# Design review: a minibinder against a DsrE family protein

The target is a DsrE family protein from Pseudomonadota.

Target sequence: MPKIVIHIFHADESSLGTGSHLAERIRQIKDERGLALEVYVFGPAEKALMNPDFSTFNTAIDGLVKEGIAVYTCIDIAKAIAAEEAFRARGIQMAYARDKFSEYALEGATVIGF

Starting binder sequence: MSDDDDEEEIAKVADMLIKAFKKNGMSPEDFAIEEIEKLGPNAFSVNLYFRKKNLRVHIFLGGGVDEQELSDFIEFFAEVLKS

A model of the two together, with the target as the first chain:
């Protein structure tokens, strides 16, 4: 099954908005198209998950999790911003970026970064 | 050198991107292909810039370039970008 990974790194409004919106659009059609979808939030975008000023982004990410999409964040950043419990409570998973991106490369996934 | 073959493959990927965006109502004035790099057999890195949104997008195509998969992605991506 082909895999698409939406990687969201930058915390400007266009990057957060377009990245999360594209992930939701792919979620809606993934079963029909025979696609797997995964989301990896990293860098400044990961910090935005703990910032209430980014409510649209946070709502979009929580919606993806609720619909059963695997959403990962970086363990080191989560620790640095004391977000581990909050991410866990939201169903957001944590993994080293190097491990996940190595996995994506080995799977032949299409990674789209924002 | 194998660089000549890489340039031809890169040009084909660029052509596929331009065609897919055009089919979806995006002209060359809406976006730029800033870079396409072959990373290895069947692996490409693509850097796009969307002027209206001031947005840079990085695409890694692993496992080769599947024209249908790329077309499907561009269709949804273009729709998202048109607001």
């Amino acid at each position: 099954m082909p895999k698409i990974v939406i990687h969201i790194f930058h915390a400007d409004e266009s990057s957060l908005g377009t990245g999360s919106h594209l992930a939701e659009r792919i979620r809606q059609i993934k079963d029909e198209r025979g696609l797997a979808l995964e989301v990896y939030v990293f860098g400044p975008a990961e910090k935005a998950l703990m910032n209430p000023d980014f409510s649209t982004f946070n709502t979009a990410i929580d919606g993806l999790v609720k619909e059963g999409i695997a959403v990962y964040t970086c363990i080191d950043i989560a620790k640095a911003i004391a977000a581990e419990e909050a991410f866990r409570a939201r169903g957001i998973q944590m993994a080293y970026a190097r491990d996940k991106f190595s996995e994506y490369a080995l799977e032949g996934a299409t990674v789209i970064g924002f | 050198m194998s660089d000549d073959d890489d340039e031809e493959e890169i040009a084909k990927v660029a052509d596929m991107l331009i065609k897919a965006f055009k089919k979806n109502g995006m002209s060359p004035e809406d976006f730029a292909i800033e870079e396409i790099e072959k990373l290895g057999p069947n692996a490409f890195s693509v850097n796009l810039y969307f002027r209206k949104k001031n947005l840079r997008v990085h695409i890694f195509l692993g496992g080769g370039v599947d024209e249908q998969e790329l077309s499907d992605f561009i269709e949804f991506f273009a729709e998202v970008l048109k607001s």

All structures and binding outcomes here are computed predictions, not measurements.

## 1. Candidate E75→R

The predicted binding call for E75→R is essentially unchanged relative to the parent, meaning the best design so far, here the starting sequence. E75, in the binder's second helix, only grazes target R33. Arginine puts a positive charge near that positive side chain, and binder F76 and V80 lose their packing against target R33 and L22, respectively. These changes appear to cost little, and the parent keeps E75.

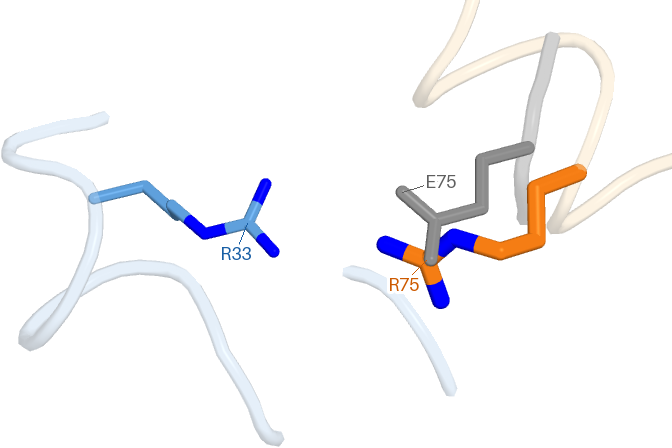
E75→R beside target R33, with the old side chain in gray, the new one in orange and target residues in blue. Each close-up shows one of several predicted models, with close polar atoms joined by dashes; the text follows the consensus of the predictions, so the two can differ.

## 2. Candidate E79→D

What E79→D does, basically, is leave predicted binding as it was. This helix 2 position forms a salt bridge with target R25 before and after the mutation. Aspartate is a methylene shorter than glutamate but still reaches the arginine, which may be all the site requires. The parent stays the same.

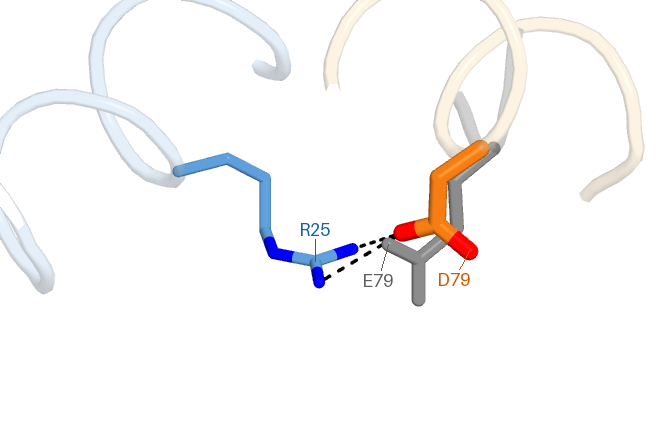
E79→D with target R25.

## 3. Candidate R56→K

R56→K is predicted to make a looser binder than the parent. R56 sits in binder strand 3 and brushes target G113 and F114. The lysine variant cannot be placed on the target reliably, so its contacts are unknown. The charge is conserved, and arginine's faint contacts do not explain the loss. R56 stays.

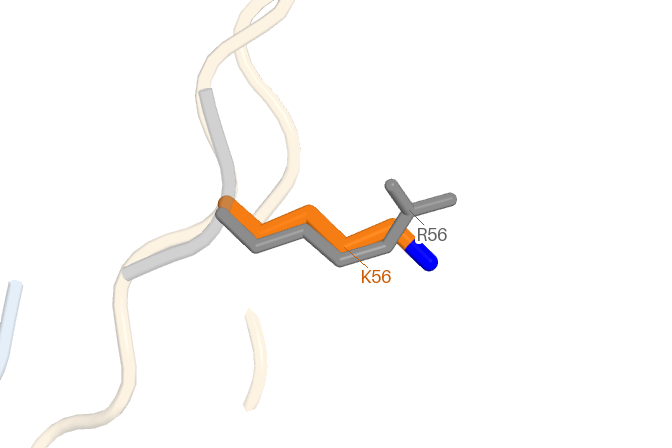
R56→K, with no target residue near enough to draw.

## 4. Candidate E69→I

For E69→I, the computed call is improved binding relative to the parent. Glutamate at this helix 2 position hardly reaches target P2, whereas isoleucine packs against it. A nonpolar side chain plausibly suits the proline ring better than a carboxylate does.

Other gains may contribute: binder F60 meets target A105, binder G63 forms a backbone hydrogen bond with target G108, and binder S83 hydrogen-bonds to target H21. This candidate becomes the parent.

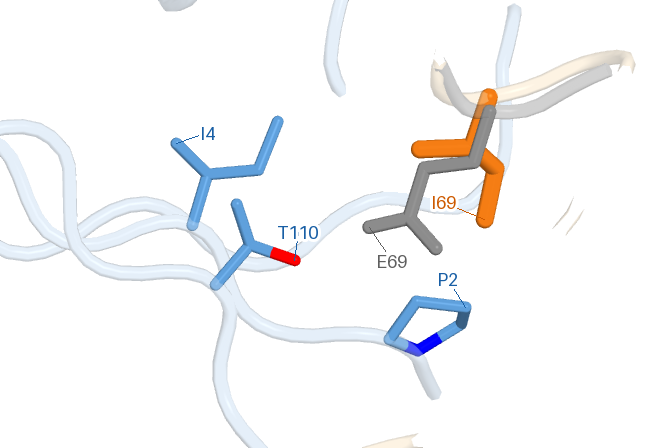
E69→I among target P2, I4 and T110.

## 5. Candidate E79→D

On the parent carrying I69, E79→D basically leaves modelled binding where it was. The salt bridge to target R25 again survives the shorter side chain. Binder F76 gains packing against R25 while binder F60 loses it against target A105, with no clear net effect. The mutation is not adopted here.

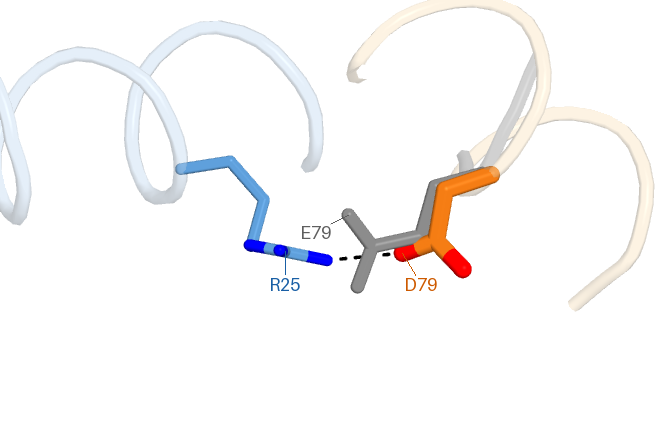
E79→D beside target R25.

## 6. Candidate F76→L with E79→D

Together, F76→L and E79→D are expected to make a tighter binder than the parent. In helix 2, F76 lies against target I29 and R33, while leucine settles against R25, I26 and I29 along the target helix. Binder D79 keeps the salt bridge to R25, and the hydrogen bond from binder S83 to target H21 disappears.

E79→D alone is neutral on this same parent, so the gain points to leucine, either by itself or in combination with aspartate. The aromatic ring may simply be too bulky for this spot. Both mutations carry forward.

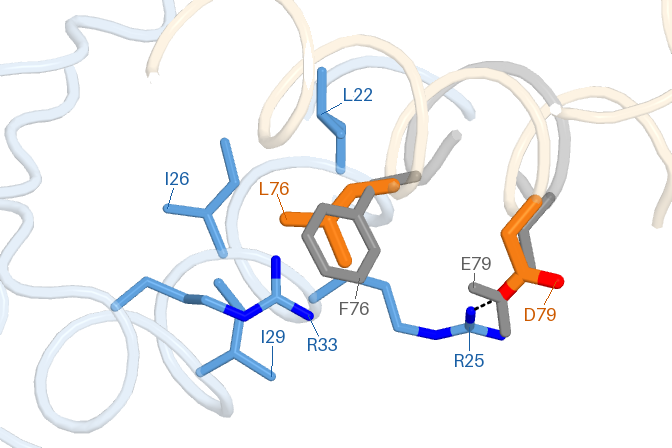
F76→L and E79→D with target L22, R25, I26, I29 and R33.

## 7. Candidate G64→P

The call for G64→P is weakened predicted binding relative to the parent. Neither residue makes a lasting target contact from this binder loop, but neighboring G63 loses its backbone hydrogen bond to target G108. Proline restricts the backbone far more than glycine and may prevent the loop from taking the shape that bond needs. G64 stays.

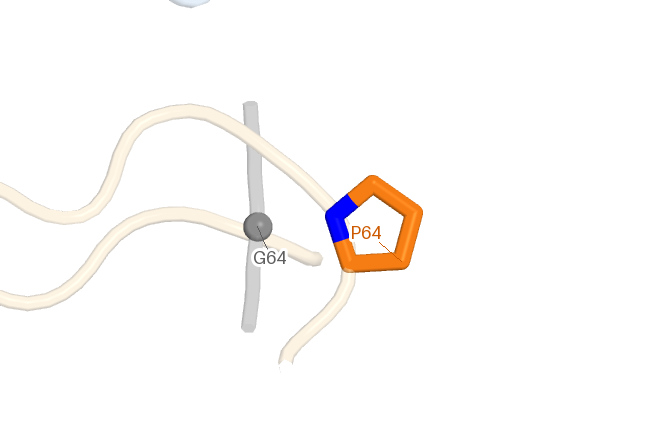
G64→P, with no target residue close enough to show.

## 8. Candidate V57→R

What V57→R does is sharply reduce predicted binding. V57, in binder strand 3, rests against target F114, and the arginine variant yields no dependable bound structure. The likely problem is that a long, charged side chain replaces a compact, strand-favoring one at a nonpolar contact. The parent keeps V57.

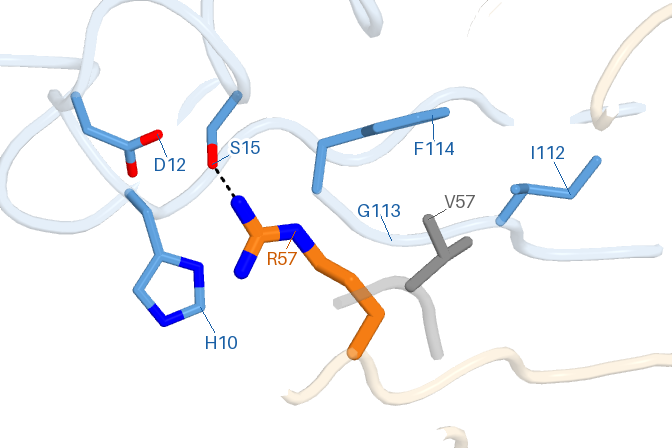
V57→R with target H10, D12, S15, I112, G113 and F114.

## 9. Candidate I59→L with F77→Y

I59→L with F77→Y is predicted to make a much looser binder than the parent. In strand 3, I59 skims target T110, V111 and I112, and leucine packs against I112. In helix 2, tyrosine keeps phenylalanine's contacts with target L22 and F114. The backbone bond from binder G63 to target G108 is lost.

Placing a hydroxyl among nonpolar residues could be costly, but so could changing the side-chain branching in the strand. This candidate cannot separate the two, and neither is kept.

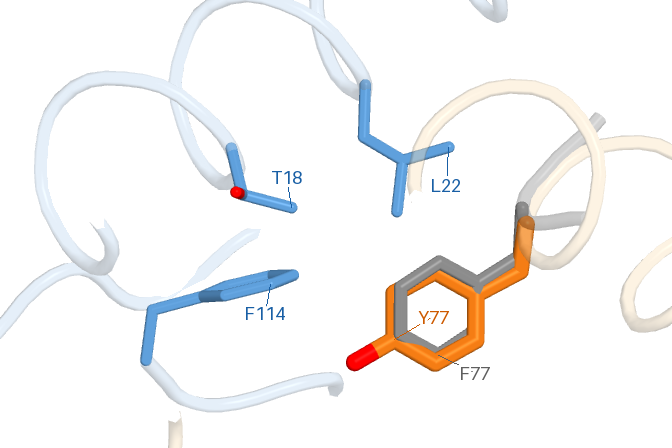
F77→Y with target T18, L22 and F114.

## 10. Candidate Q68→R

With Q68→R, computed binding is improved relative to the parent. Q68, in helix 2, has no persistent target contact. Arginine lightly touches target P2 and R33, and binder D72 gains packing against R33, its salt-bridge partner. The new residue may help position that pair, although such light contacts, including an approach to a like charge, do not clearly explain the gain. R68 joins the parent.

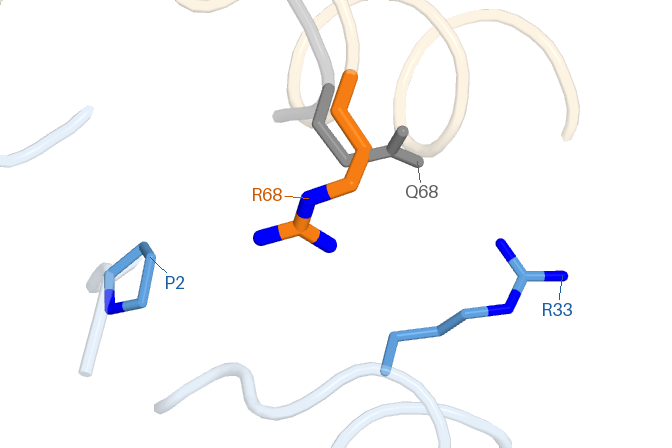
Q68→R near target P2 and R33.

## 11. Candidate V65→D

The basic effect of V65→D is to reduce predicted binding. Valine in this binder loop makes no consistent target contact, and aspartate only brushes target P2. Binder I69 gains packing against target I4 and T110, but binder F60 loses target A105, binder V80 loses target R25, and binder G63 loses its backbone bond to target G108. A charge near this largely nonpolar patch may push the binder into a poorer fit. V65 stays.

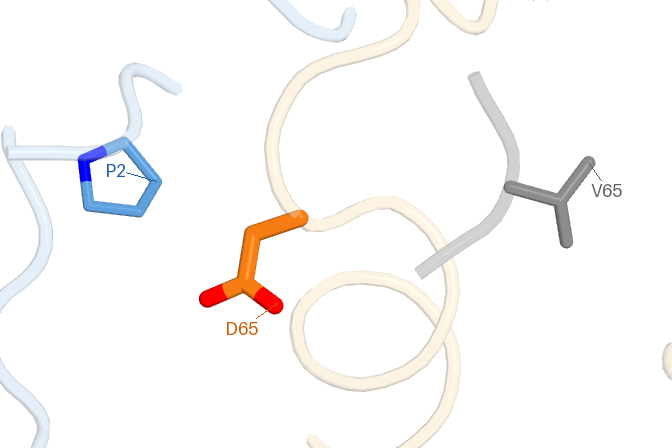
V65→D near target P2, with the old binder laid onto the new pose.

## 12. Candidate F73→I

F73→I is expected to make a tighter binder than the parent. From helix 2, phenylalanine packs against target I112. Isoleucine contacts target I4 instead, while binder I59 closes up against I112. The smaller side chain seems to let the binder's helix and strand share this hydrophobic surface more comfortably. I73 carries forward.

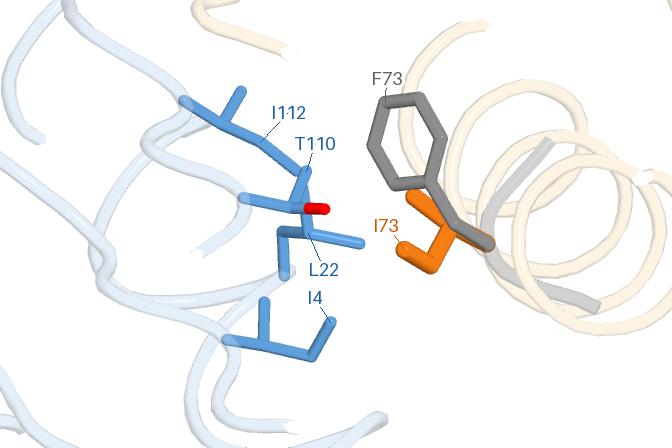
F73→I among target I4, L22, T110 and I112.

## 13. Candidate D72→P with F77→Y

For D72→P with F77→Y, the computed call is greatly weakened binding relative to the parent. Both positions lie in helix 2. Proline still rests against target R33 but gives up aspartate's salt bridge, and it may also distort the helix. Tyrosine retains the contacts with target L22 and F114 while again bringing a hydroxyl to a nonpolar site. Either mutation or both could be responsible, and both are dropped.

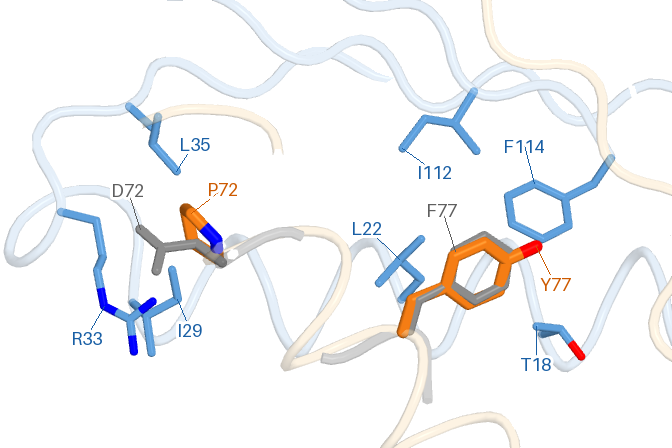
D72→P and F77→Y with target T18, L22, I29, R33, L35, I112 and F114.

## 14. Candidate D79→E

What D79→E does, in effect, is leave predicted binding as it was. Restoring glutamate in helix 2 preserves the salt bridge with target R25. As in the earlier swaps, either acid appears to serve. The parent keeps D79.

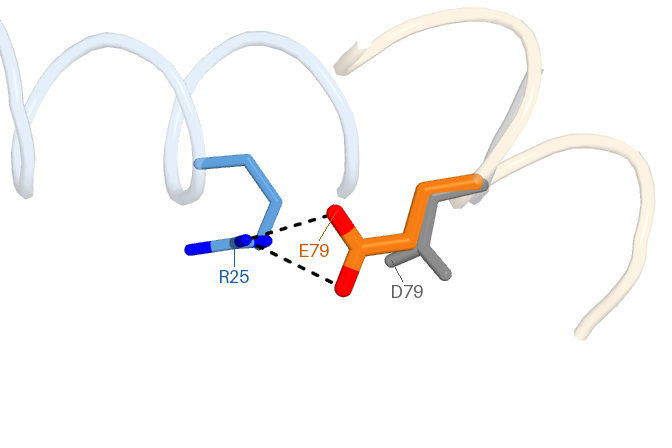
D79→E with target R25.

## 15. Candidate L76→A

L76→A makes the modelled binder neither tighter nor looser than the parent. Leucine's packing from helix 2 against target R25, I26 and I29 gives way to glancing contacts with L22, R25 and I26. Binder E75 gains a salt bridge to target R33, which may compensate. The result also fits the idea that shedding the ring at position 76 matters more than leucine's particular contacts. L76 stays.

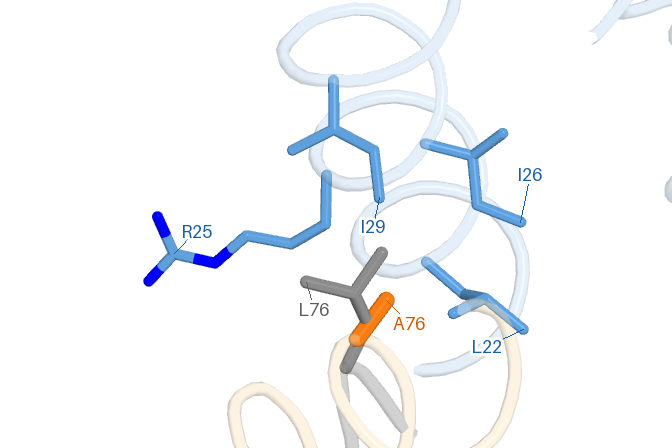
L76→A with target L22, R25, I26 and I29.

## 16. Candidate L61→I

The predicted call for L61→I is about unchanged relative to the parent. Both isomers only graze target A109 and T110 from strand 3. The adjoining binder loop rearranges: G64 takes over from G63 in the backbone bond to target G108, the G62 backbone bonds to target T110, and V65 packs against target I4. Binder F60 loses its packing with target A105. The exchange brings no evident advantage, and L61 stays.

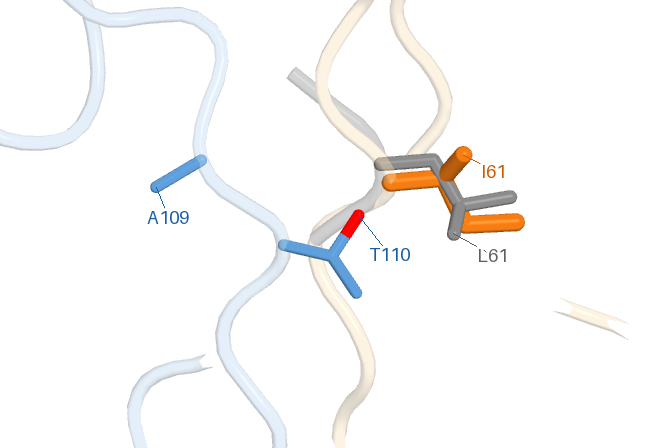
L61→I beside target A109 and T110.

## 17. Candidate F60→W with F77→Y

What F60→W and F77→Y do together is greatly reduce predicted binding. In strand 3, tryptophan preserves the packing against target A105 and V111 and the backbone bond to V111. In helix 2, tyrosine keeps target L22 and F114 and adds T18.

The contacts alone do not explain the drop. Y77 is common to three strongly disfavored candidates, which makes its hydroxyl a suspect, but it is never tested alone and tryptophan's bulk could also matter. Neither mutation is kept.

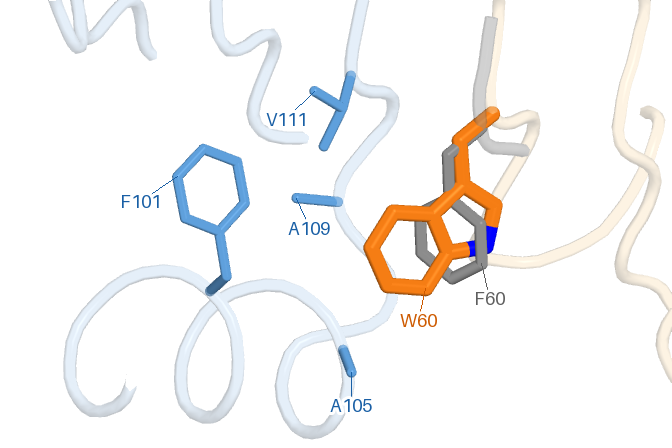
F60→W with target F101, A105, A109 and V111.

## 18. Candidate F60→L

F60→L is predicted to make a tighter binder than the parent. Leucine keeps strand 3's packing and backbone bond with target V111 but lets go of A105. In the binder loop, G62 bonds to target T110, G64 replaces G63 as the partner of target G108, and V65 meets target I4.

The same loop changes accompany the neutral L61→I, so they cannot readily account for the gain by themselves. A smaller side chain may just fit better beside V111. L60 is kept.

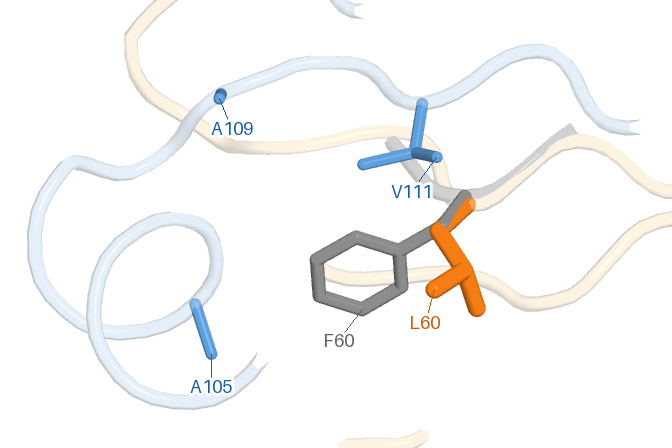
F60→L with target A105, A109 and V111.

## The best design and what the target favors

Candidate 18 is the best design overall. It carries F60→L, Q68→R, E69→I, F73→I, F76→L and E79→D, and is predicted to bind far better than the starting design, with a confidently modelled interface.

Final binder sequence: MSDDDDEEEIAKVADMLIKAFKKNGMSPEDFAIEEIEKLGPNAFSVNLYFRKKNLRVHILLGGGVDERILSDIIELFADVLKS

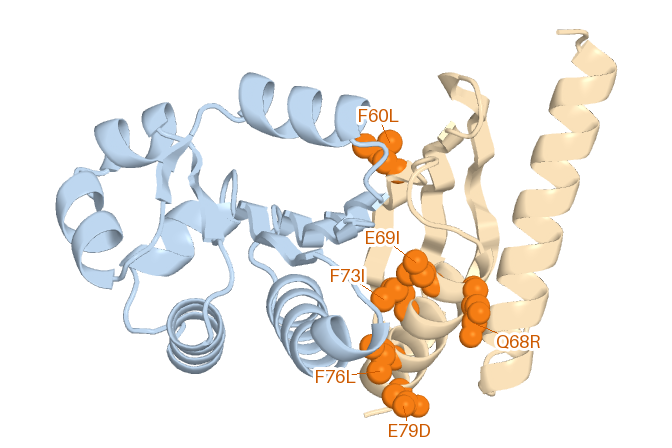
The final complex, with the target in pale blue, the binder in pale orange and side chains that differ from the start as orange spheres.

The predictions favor a binder strand that pairs with the target's C-terminal strand. Binder H58 and L60 form backbone bonds to target G113 and V111, and loop glycines G62 and G64 extend the pairing to target A109 and G108. At the other end, binder K53 hydrogen-bonds to target S14. Aliphatic side chains suit this stretch, with binder L55 and V57 on target F114, I59 on I112, L60 on V111 and V65 on I4.

Along helix 2, the predictions favor isoleucine at 69, against target P2 and L35, and aliphatic residues over phenylalanine at 73 and 76, facing target I4, I26 and I29. Alanine is also tolerated at 76. Binder F77 covers target L22 and F114, and V80 lies against target T18 and H21. Acids at binder positions 72 and 79 pair with target R33 and R25, with either length acceptable at 79. Arginine is preferred over lysine at 56 and over glutamine at 68, for reasons the contacts leave unclear.

The predictions disfavor arginine at binder position 57, aspartate at 65 and proline at 64, suggesting that the first two should stay nonpolar and the loop should keep its glycine. Tyrosine at 77 is best avoided and proline at 72 treated with caution, although the evidence against each comes only from paired mutations.